Engineer: A phenylalanine stands out on a loop at this site, between another phenylalanine and an arginine. The target is a nuclear transport factor 2 family protein from Hyphomicrobiales: MQTDDTIEMSKNIPADLPNVIRNFVLRTNAGDSAGVLECFTSDAILSDGDQKYQGRAELAAWDRNDNVGVQSQLTITTWAVFFRGYRIAVKVAGNGFTGTGEMNFQLLDGKIALLSISEANVN

The starting design is a helical minibinder of 91 residues: SFLEELMKLLEQLKEAAEKGEDEASVELLERLLEVASKQNNGISRIIVEIIRELLDQAQNGDDEYRRDLEDFIEFLKALISILKWREQKSQ

Predicted complex (target, then binder):
């Protein structure tokens, strides 16, 4: 049952974003780790601050340690096209990182080939 | 190596962009496209697709070219960091 505006904003994910990006957010918020990993290409690279991950096993560890496993809830606040990719501002809540950040998605063949995550300015 | 060529071309591209030399930056983008096209991995495919879009913008006289070129240069710096990490990991 919905109890706050974050859930409704997640349901209002912009329709003109690619399905894979929409699914990444929806599946993260649903706690669906297998579904989150299916959004990535098999050799995808994820950069989260100074930490980098490549391939299914390392992405699963990232998901467990820093994403679904810490009950992350993502709300898209704004987005823009960046070449063939998407720059998405997100509000993050959960038992891990809480705050705002930016996710930069680059897609190949309808899947995430590169995801760069940065936090909002420290100042 | 691919990383060394990428870094060299990035430095030249930064200089051309700072000077507003659109023809020079286009030529450097074409060289970078050729270097990246010889690779067979997801990162090089991303670079190739972005460069193709930039070259199309330049050909069409798109007002966004210079701004998007500057954004690409910053993106490429981040990609170089990832590529350095990947080379170290392959040991």
């Amino acid at each position: 049952m919905q109890t706050d505006d974050t859930i409704e904003m997640s349901k209002n994910i912009p329709a003109d974003l690619p399905n894979v990006i929409r699914n990444f957010v929806l599946r993260t918020n649903a706690g669906d780790s297998a579904g989150v990993l299916e959004c990535f290409t098999s050799d995808a690279i994820l950069s989260d601050g100074d930490q980098k991950y490549q391939g299914r096993a390392e992405l699963a560890a990232w998901d467990r340690n820093d994403n679904v496993g810490v009950q992350s809830q993502l709300t898209i606040t704004t987005w823009a096209v960046f070449f063939r990719g998407y720059r998405i501002a997100v509000k993050v809540a959960g038992n891990g990182f809480t705050g705002t950040g930016e996710m930069n998605f680059q897609l190949l063949d309808g899947k995430i080939a590169l995801l760069s995550i940065s936090e909002a300015n420290v100042n | 190596s691919f990383l060394e060529e990428l870094m060299k071309l990035l430095e030249q591209l930064k200089e051309a962009a700072e000077k507003g030399e659109d023809e020079a930056s286009v030529e450097l983008l074409e060289r970078l496209l050729e270097v990246a096209s010889k690779q067979n991995n997801g990162i090089s495919r991303i670079i190739v697709e972005i460069i193709r879009e930039l070259l199309d913008q330049a050909q069409n006289g798109d007002d966004e070219y210079r701004r998007d070129l500057e954004d690409f240069i910053e993106f490429l710096k981040a990609l170089i960091s990832i590529l350095k990490w990947r080379e170290q990991k392959s040991q």

How does it sit on the target?

Analyst: All structures and binding outcomes here are predictions from modeling, not measurements. That loop residue is the target's Phe83, and the binder lays helices 3 and 4 against it and across the neighboring strands.

Engineer: What does G42S do, in helix 3?

Analyst: Predicted binding is unchanged. The glycine only grazes target Asp43 and Leu108, while serine hydrogen-bonds to Asp43. Elsewhere, binder Arg86 gains contact with target Gln54 and binder Ile46 loses target Leu108. The new bond brings no net benefit, and the starting design remains the current lead.

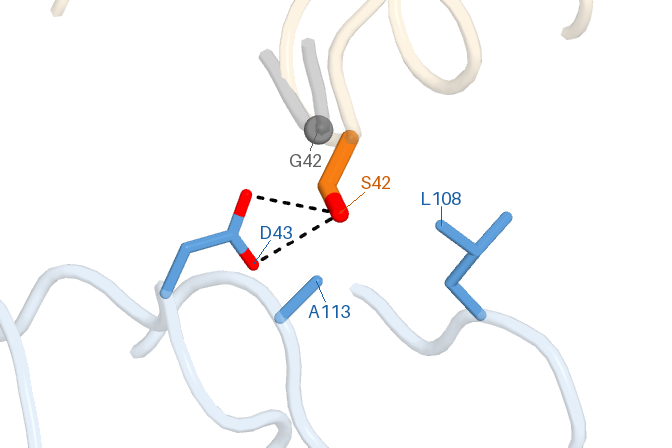
G42S is shown with the old residue in gray, the new one in orange, and target Asp43, Leu108 and Ala113 in blue. The close-ups each come from a single predicted structure, whose polar contacts are dashed; some don't hold up in repeat predictions, and the text doesn't count them.

Engineer: And W85E, in helix 4?

Analyst: It ranks lower. The tryptophan lies along target Lys52, Tyr53 and Gln54. With glutamate there is no reliable model of the complex, so I can only infer that a small, charged side chain cannot replace the broad ring on that strand. Trp85 stays.

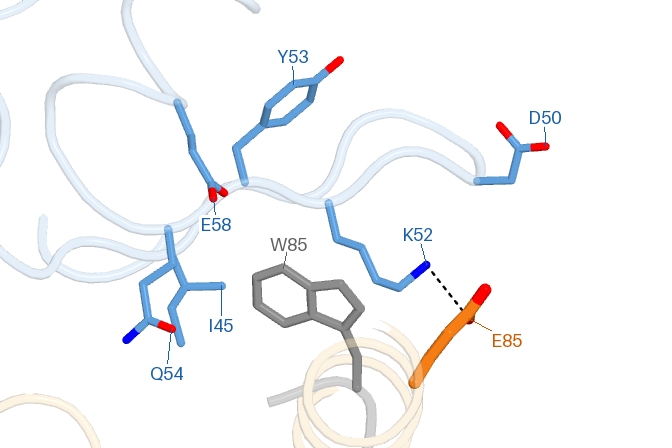
W85E is shown with nearby target residues, including Lys52, Tyr53 and Gln54.

Engineer: What about E15A, over in helix 1?

Analyst: It ranks about level with the current lead. Neither glutamate nor alanine makes lasting contact with the target from here. Binder Phe75 loses touch with target Phe82, at no evident cost, and the mutation is not kept.

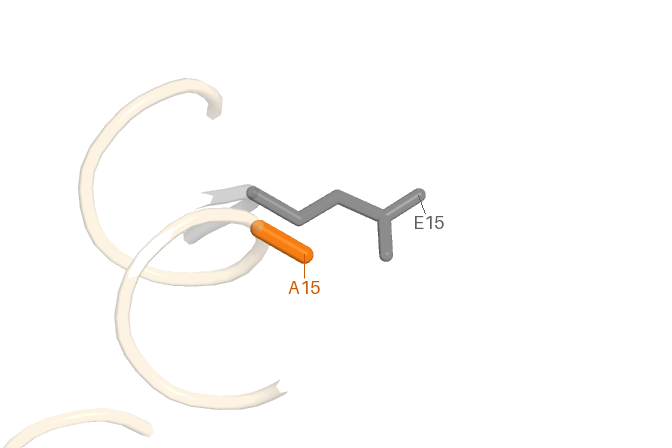
E15A is shown with no target residue near enough to draw.

Engineer: How does E49D fare, in helix 3?

Analyst: Computed binding holds steady. The glutamate forms a salt bridge with target Arg84, and aspartate preserves it while also resting against the arginine. Either acid seems able to reach, so Glu49 remains.

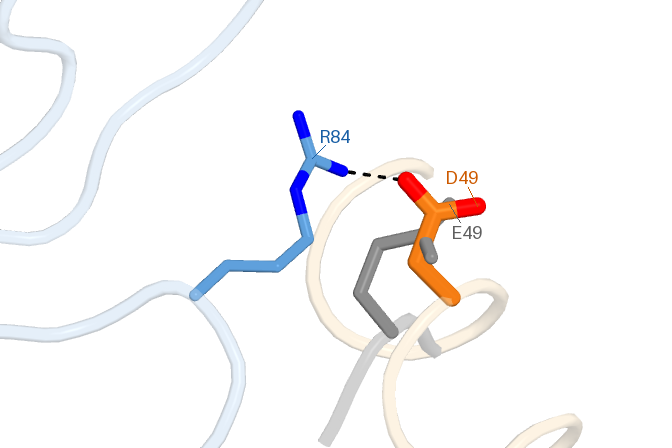
E49D is shown beside target Arg84.

Engineer: What comes of R86Y, in helix 4?

Analyst: The predicted effect is neutral. Arginine just brushes target Gln54, whereas tyrosine leans on it and hydrogen-bonds to its backbone. A new bond can merely replace one made with water, which may be why the extra contact earns nothing. The current lead stands.

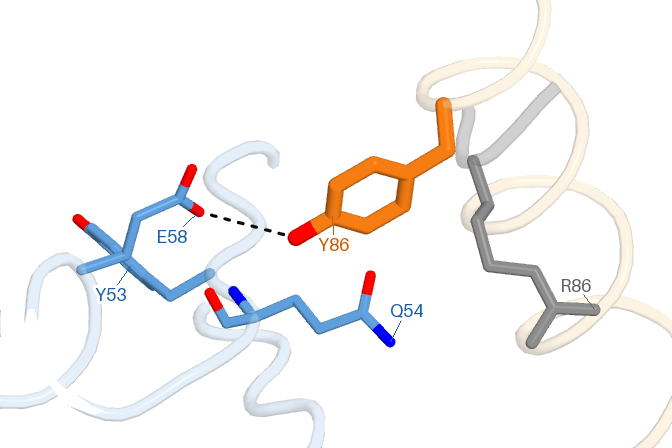
R86Y is shown near target Tyr53, Gln54 and Glu58.

Engineer: And D68L, earlier in that helix?

Analyst: Predicted binding stays about the same. Aspartate and leucine both touch target Phe83. Leucine would seem the more natural neighbor for an aromatic ring, but this position shows no preference, and Asp68 is retained.

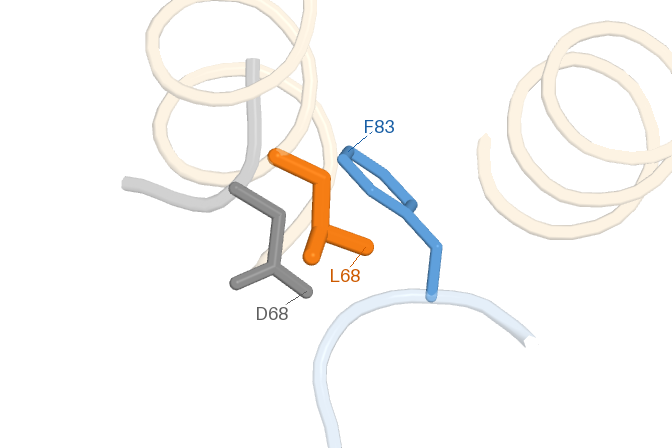
D68L is shown next to target Phe83.

Engineer: What happens with E53D, in helix 3?

Analyst: Computed binding goes up sharply. The glutamate sits against target Phe83, while the shorter aspartate makes a salt bridge with target Arg84. The surroundings rearrange too. Binder Asp71 moves from target Phe82 to Phe83, binder Phe75 also meets Phe83, and binder Leu54 and Asp68 leave it. Binder Ile82 gains target Leu114.

My inference is that the shorter side chain puts the negative charge beside a positive partner and lets helix 4 settle around the ring. The E53D variant becomes the current lead.

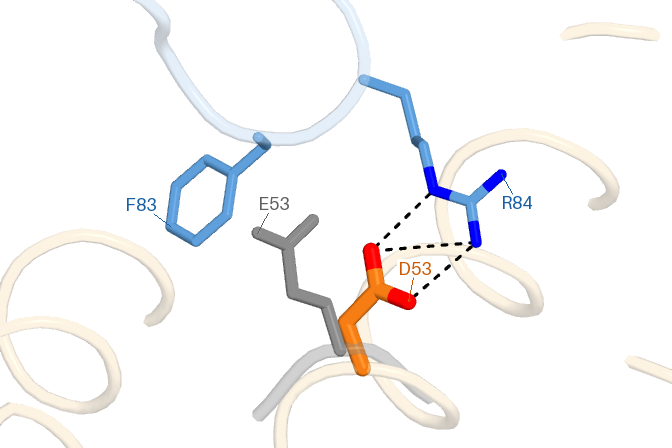
E53D is shown with target Phe83 and Arg84.

Engineer: On that background, what does I46L do in helix 3?

Analyst: It is a much poorer predicted binder. Isoleucine contacts target Gln106 and Leu108, but leucine keeps only Gln106. Binder Ile43 and Ile82 also lose target Leu114. The two side chains are isomers, so shape is the likely cause: isoleucine branches closer to the backbone and seems to fit this patch better. Ile46 stays.

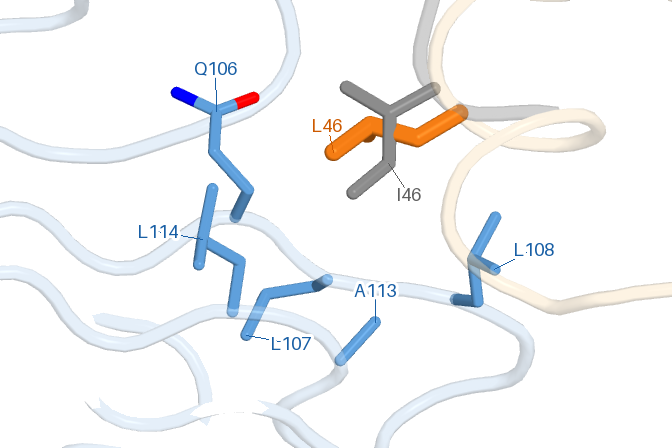
I46L is shown among target residues including Gln106, Leu108 and Leu114.

Engineer: How about L79F, in helix 4?

Analyst: Predicted binding is reduced. In the current lead, the leucine has only a glancing contact with target Leu114, and phenylalanine finds no consistent partner. Binder Ile82 loses Leu114, while binder Asp71 regains target Phe82. The ring may disturb nearby packing without adding any of its own, so it is dropped.

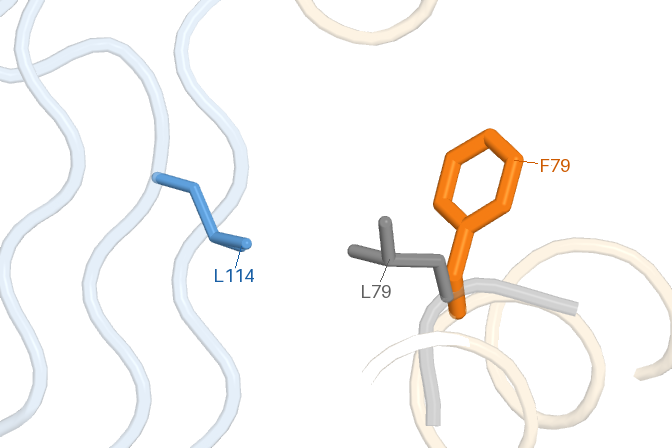
L79F is shown near target Leu114.

Engineer: Where does R45P land, in helix 3?

Analyst: It ranks far lower. The arginine lies against target Leu108 and forms a salt bridge with target Asp109. Proline loses the bridge and hardly reaches Leu108, and binder Ile43 and Ile82 come off target Leu114. Proline also lacks a backbone NH and may distort the helix, so this variant cannot separate charge from structure. The current lead keeps Arg45.

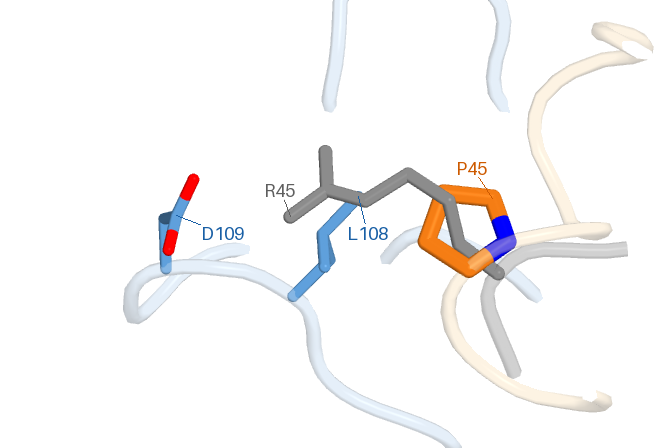
R45P is shown with target Leu108 and Asp109.

Engineer: And I43M, on the same helix?

Analyst: Computed binding goes down. Methionine touches target Ile45 and Leu114, just as isoleucine does. Binder Ile82 loses Leu114 and binder Asp71 picks up target Phe82, but the contacts do not clearly explain the drop. The stiffer, branched isoleucine may fit more snugly, and it stays.

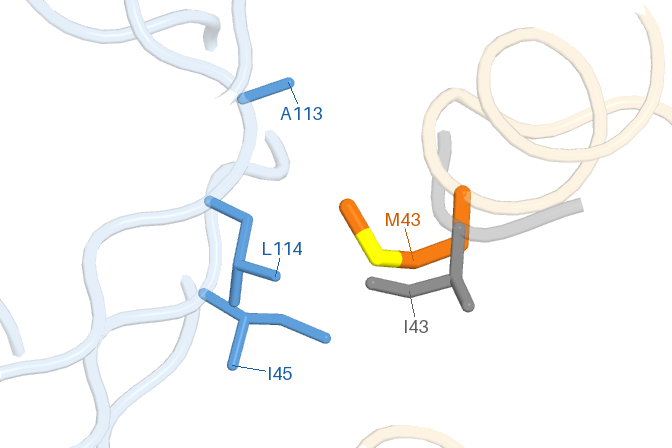
I43M is shown with target Ile45, Ala113 and Leu114.

Engineer: What is the result of I82Y, in helix 4?

Analyst: The predicted effect is strongly negative. The binder's isoleucine nestles against target Ile45, Lys52 and Leu114. The tyrosine variant cannot be placed on the target with confidence, so its contacts are unknown. The ring is plausibly too bulky for that space, and it is not adopted.

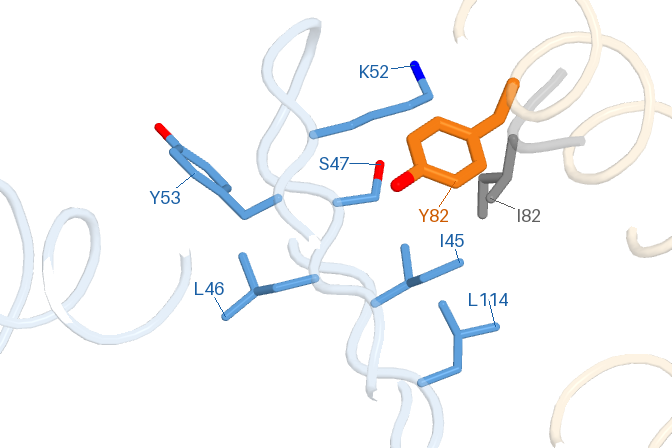
The I82Y variant is overlaid on the earlier design's pose, near target Ile45, Ser47, Lys52 and Leu114.

Engineer: What does R86L give, one turn along?

Analyst: Predicted binding is greatly improved. Arginine contacts only target Gln54, whereas leucine reaches target Ile45, Lys52, Tyr53 and Gln54. Binder Trp85 gives up Tyr53 and hydrogen-bonds to the backbone of target Asp50. Binder Ile82 trades target Ile45 and Leu114 for Ser47, and binder Asp71 regains target Phe82.

A compact, nonpolar side chain appears to settle onto these strands in a way that neither arginine nor tyrosine does. Losing the contact between binder Ile82 and target Leu114 is evidently not always harmful. The current lead now carries E53D+R86L.

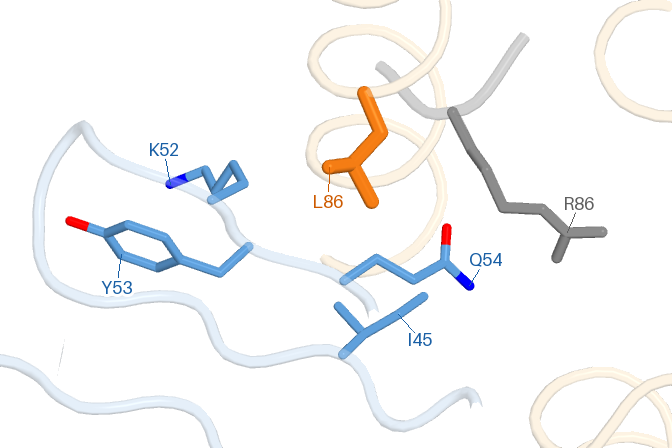
R86L is shown with target Ile45, Lys52, Tyr53 and Gln54.

Engineer: How does that design respond to I46E?

Analyst: Computed binding falls steeply. The isoleucine now touches target Gln106, Leu108 and Ala113, while glutamate only skims Gln106. The binder shifts position: its Ile43 loses target Ile45 and Leu114, and its Gly42 loses a backbone hydrogen bond to target Asp43. Gains elsewhere, including a salt bridge from binder Asp71 to target Arg87, do not compensate.

A charge probably suits this largely nonpolar patch badly. Since leucine also ranks far lower, the position seems to need both the shape and the hydrophobicity of isoleucine, which stays.

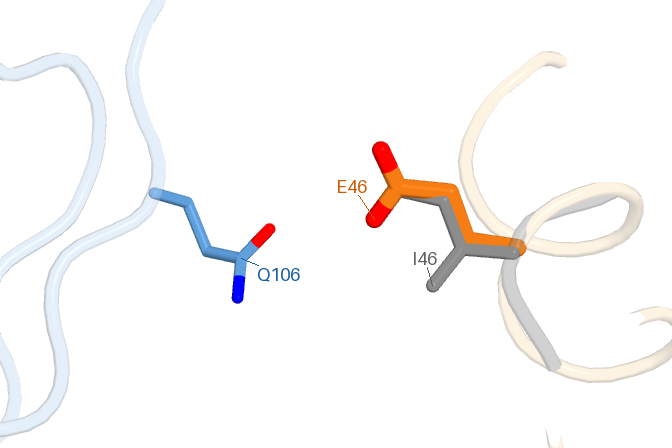
I46E is shown near target Gln106, with the old binder overlaid on the new pose.

Engineer: What about R45P on this background?

Analyst: It ranks lower than the current lead, though by less than before. Proline maintains contact with target Leu108 this time, but the salt bridge to target Asp109 is gone, as is the hydrogen bond from binder Trp85 to target Asp50. The retained packing may soften the loss. Arg45 remains.

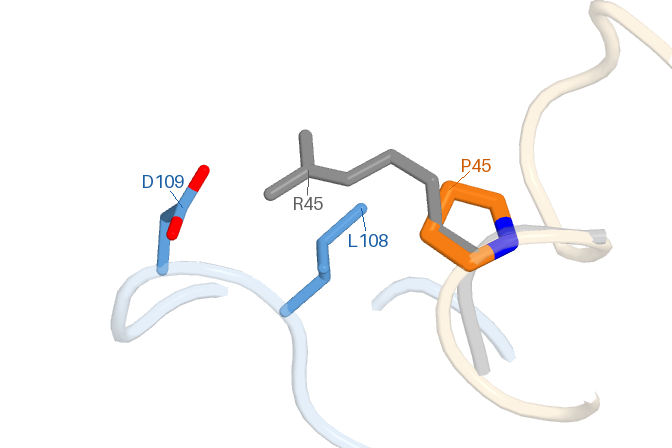
R45P is shown beside target Leu108 and Asp109.

Engineer: And R45Y?

Analyst: This variant is a far poorer predicted binder. Tyrosine also rests on target Leu108 without bridging to Asp109. Binder Gly42 and Trp85 lose their hydrogen bonds to the target, and binder Ile82 slips from target Ser47 back to Ile45 and Leu114. The cost is therefore not peculiar to proline, and a rigid, uncharged ring may unsettle the wider interface. It is set aside.

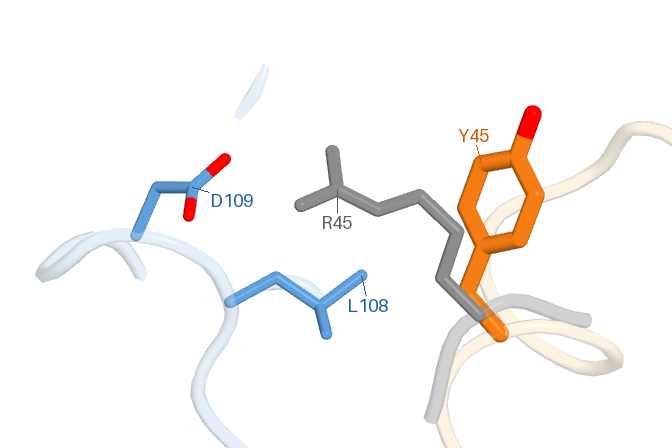
R45Y is shown with target Leu108 and Asp109.

Engineer: What does R45K do?

Analyst: Predicted binding is essentially unchanged. Lysine keeps the contact with target Leu108 but shows no salt bridge to Asp109, and binder Phe75 loses target Phe82. The bridge itself thus looks dispensable. What arginine and lysine share, unlike proline and tyrosine, is a long, flexible chain with a positive tip, which may suit the acidic neighbor even at a distance. With no gain, Arg45 is kept.

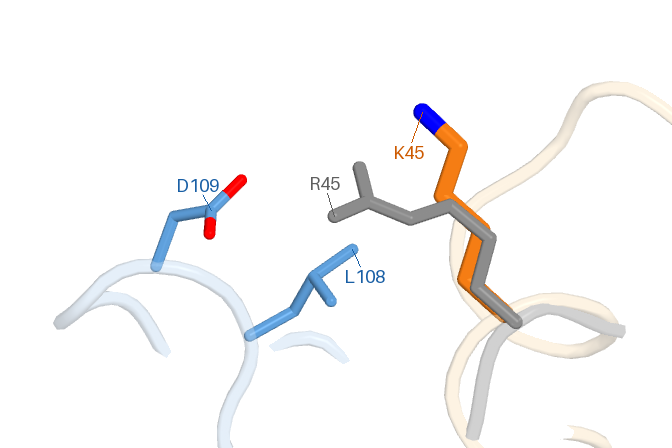
R45K is shown near target Leu108 and Asp109.

Engineer: How does E49D fare with E53D+R86L in place?

Analyst: It again ranks about the same. Both acids lie against target Arg84 and form a salt bridge with it. The shortening that matters so much at binder position 53 makes no evident difference here, and the current lead holds.

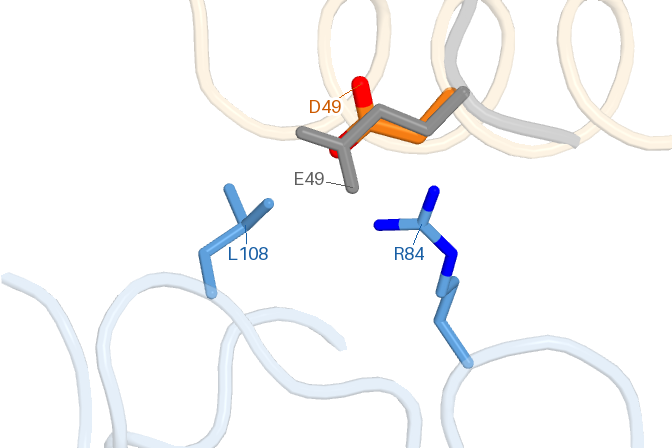
E49D is shown with target Arg84 and Leu108.

Engineer: Which design is best overall?

Analyst: The E53D+R86L variant ranks far higher than the start, and its interface is modeled with confidence. Its sequence is: SFLEELMKLLEQLKEAAEKGEDEASVELLERLLEVASKQNNGISRIIVEIIRDLLDQAQNGDDEYRRDLEDFIEFLKALISILKWLEQKSQ

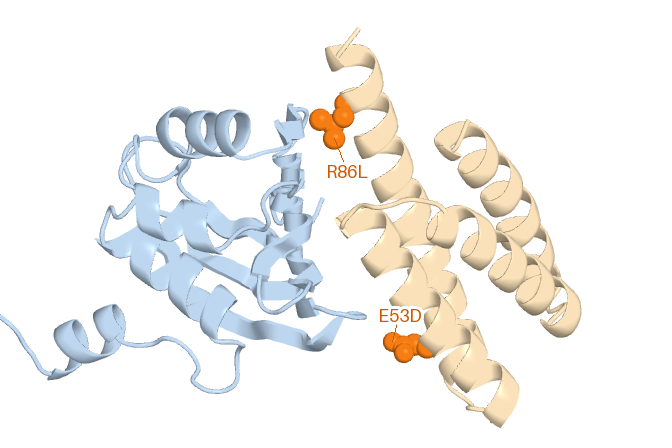
The final complex is shown with the target in pale blue, the binder in pale orange, and the side chains that differ from the start as orange spheres.

Engineer: So what does this target want from a binder?

Analyst: At the loop, the predictions favor acids facing target Arg84: aspartate at binder position 53, and either aspartate or glutamate at 49. The neighboring target Phe82 and Phe83 are covered by binder Ile50, Asp71, Phe72 and Phe75, though substitutions there are untested.

On the strands, they favor branched, nonpolar side chains of a particular shape. Binder Ile43 meets target Ile45 and Leu114, binder Ile46 meets target Gln106, Leu108 and Ala113, and binder Ile82 meets target Ser47 and Lys52. Binder Leu86 covers target Ile45 and Lys52 through Gln54, with binder Trp85 providing a broad ring alongside. Near target Leu108 and Asp109, binder position 45 does best with arginine or lysine.

The predictions disfavor glutamate at binder positions 46 and 85, the aromatic rings tried at 45, 79 and 82, and proline at 45. Even leucine at 46 or methionine at 43 reduces computed binding. Added hydrogen bonds at 42 or 86 bring no predicted gain, so the models favor a close nonpolar fit on the strands and well-placed charges beside them.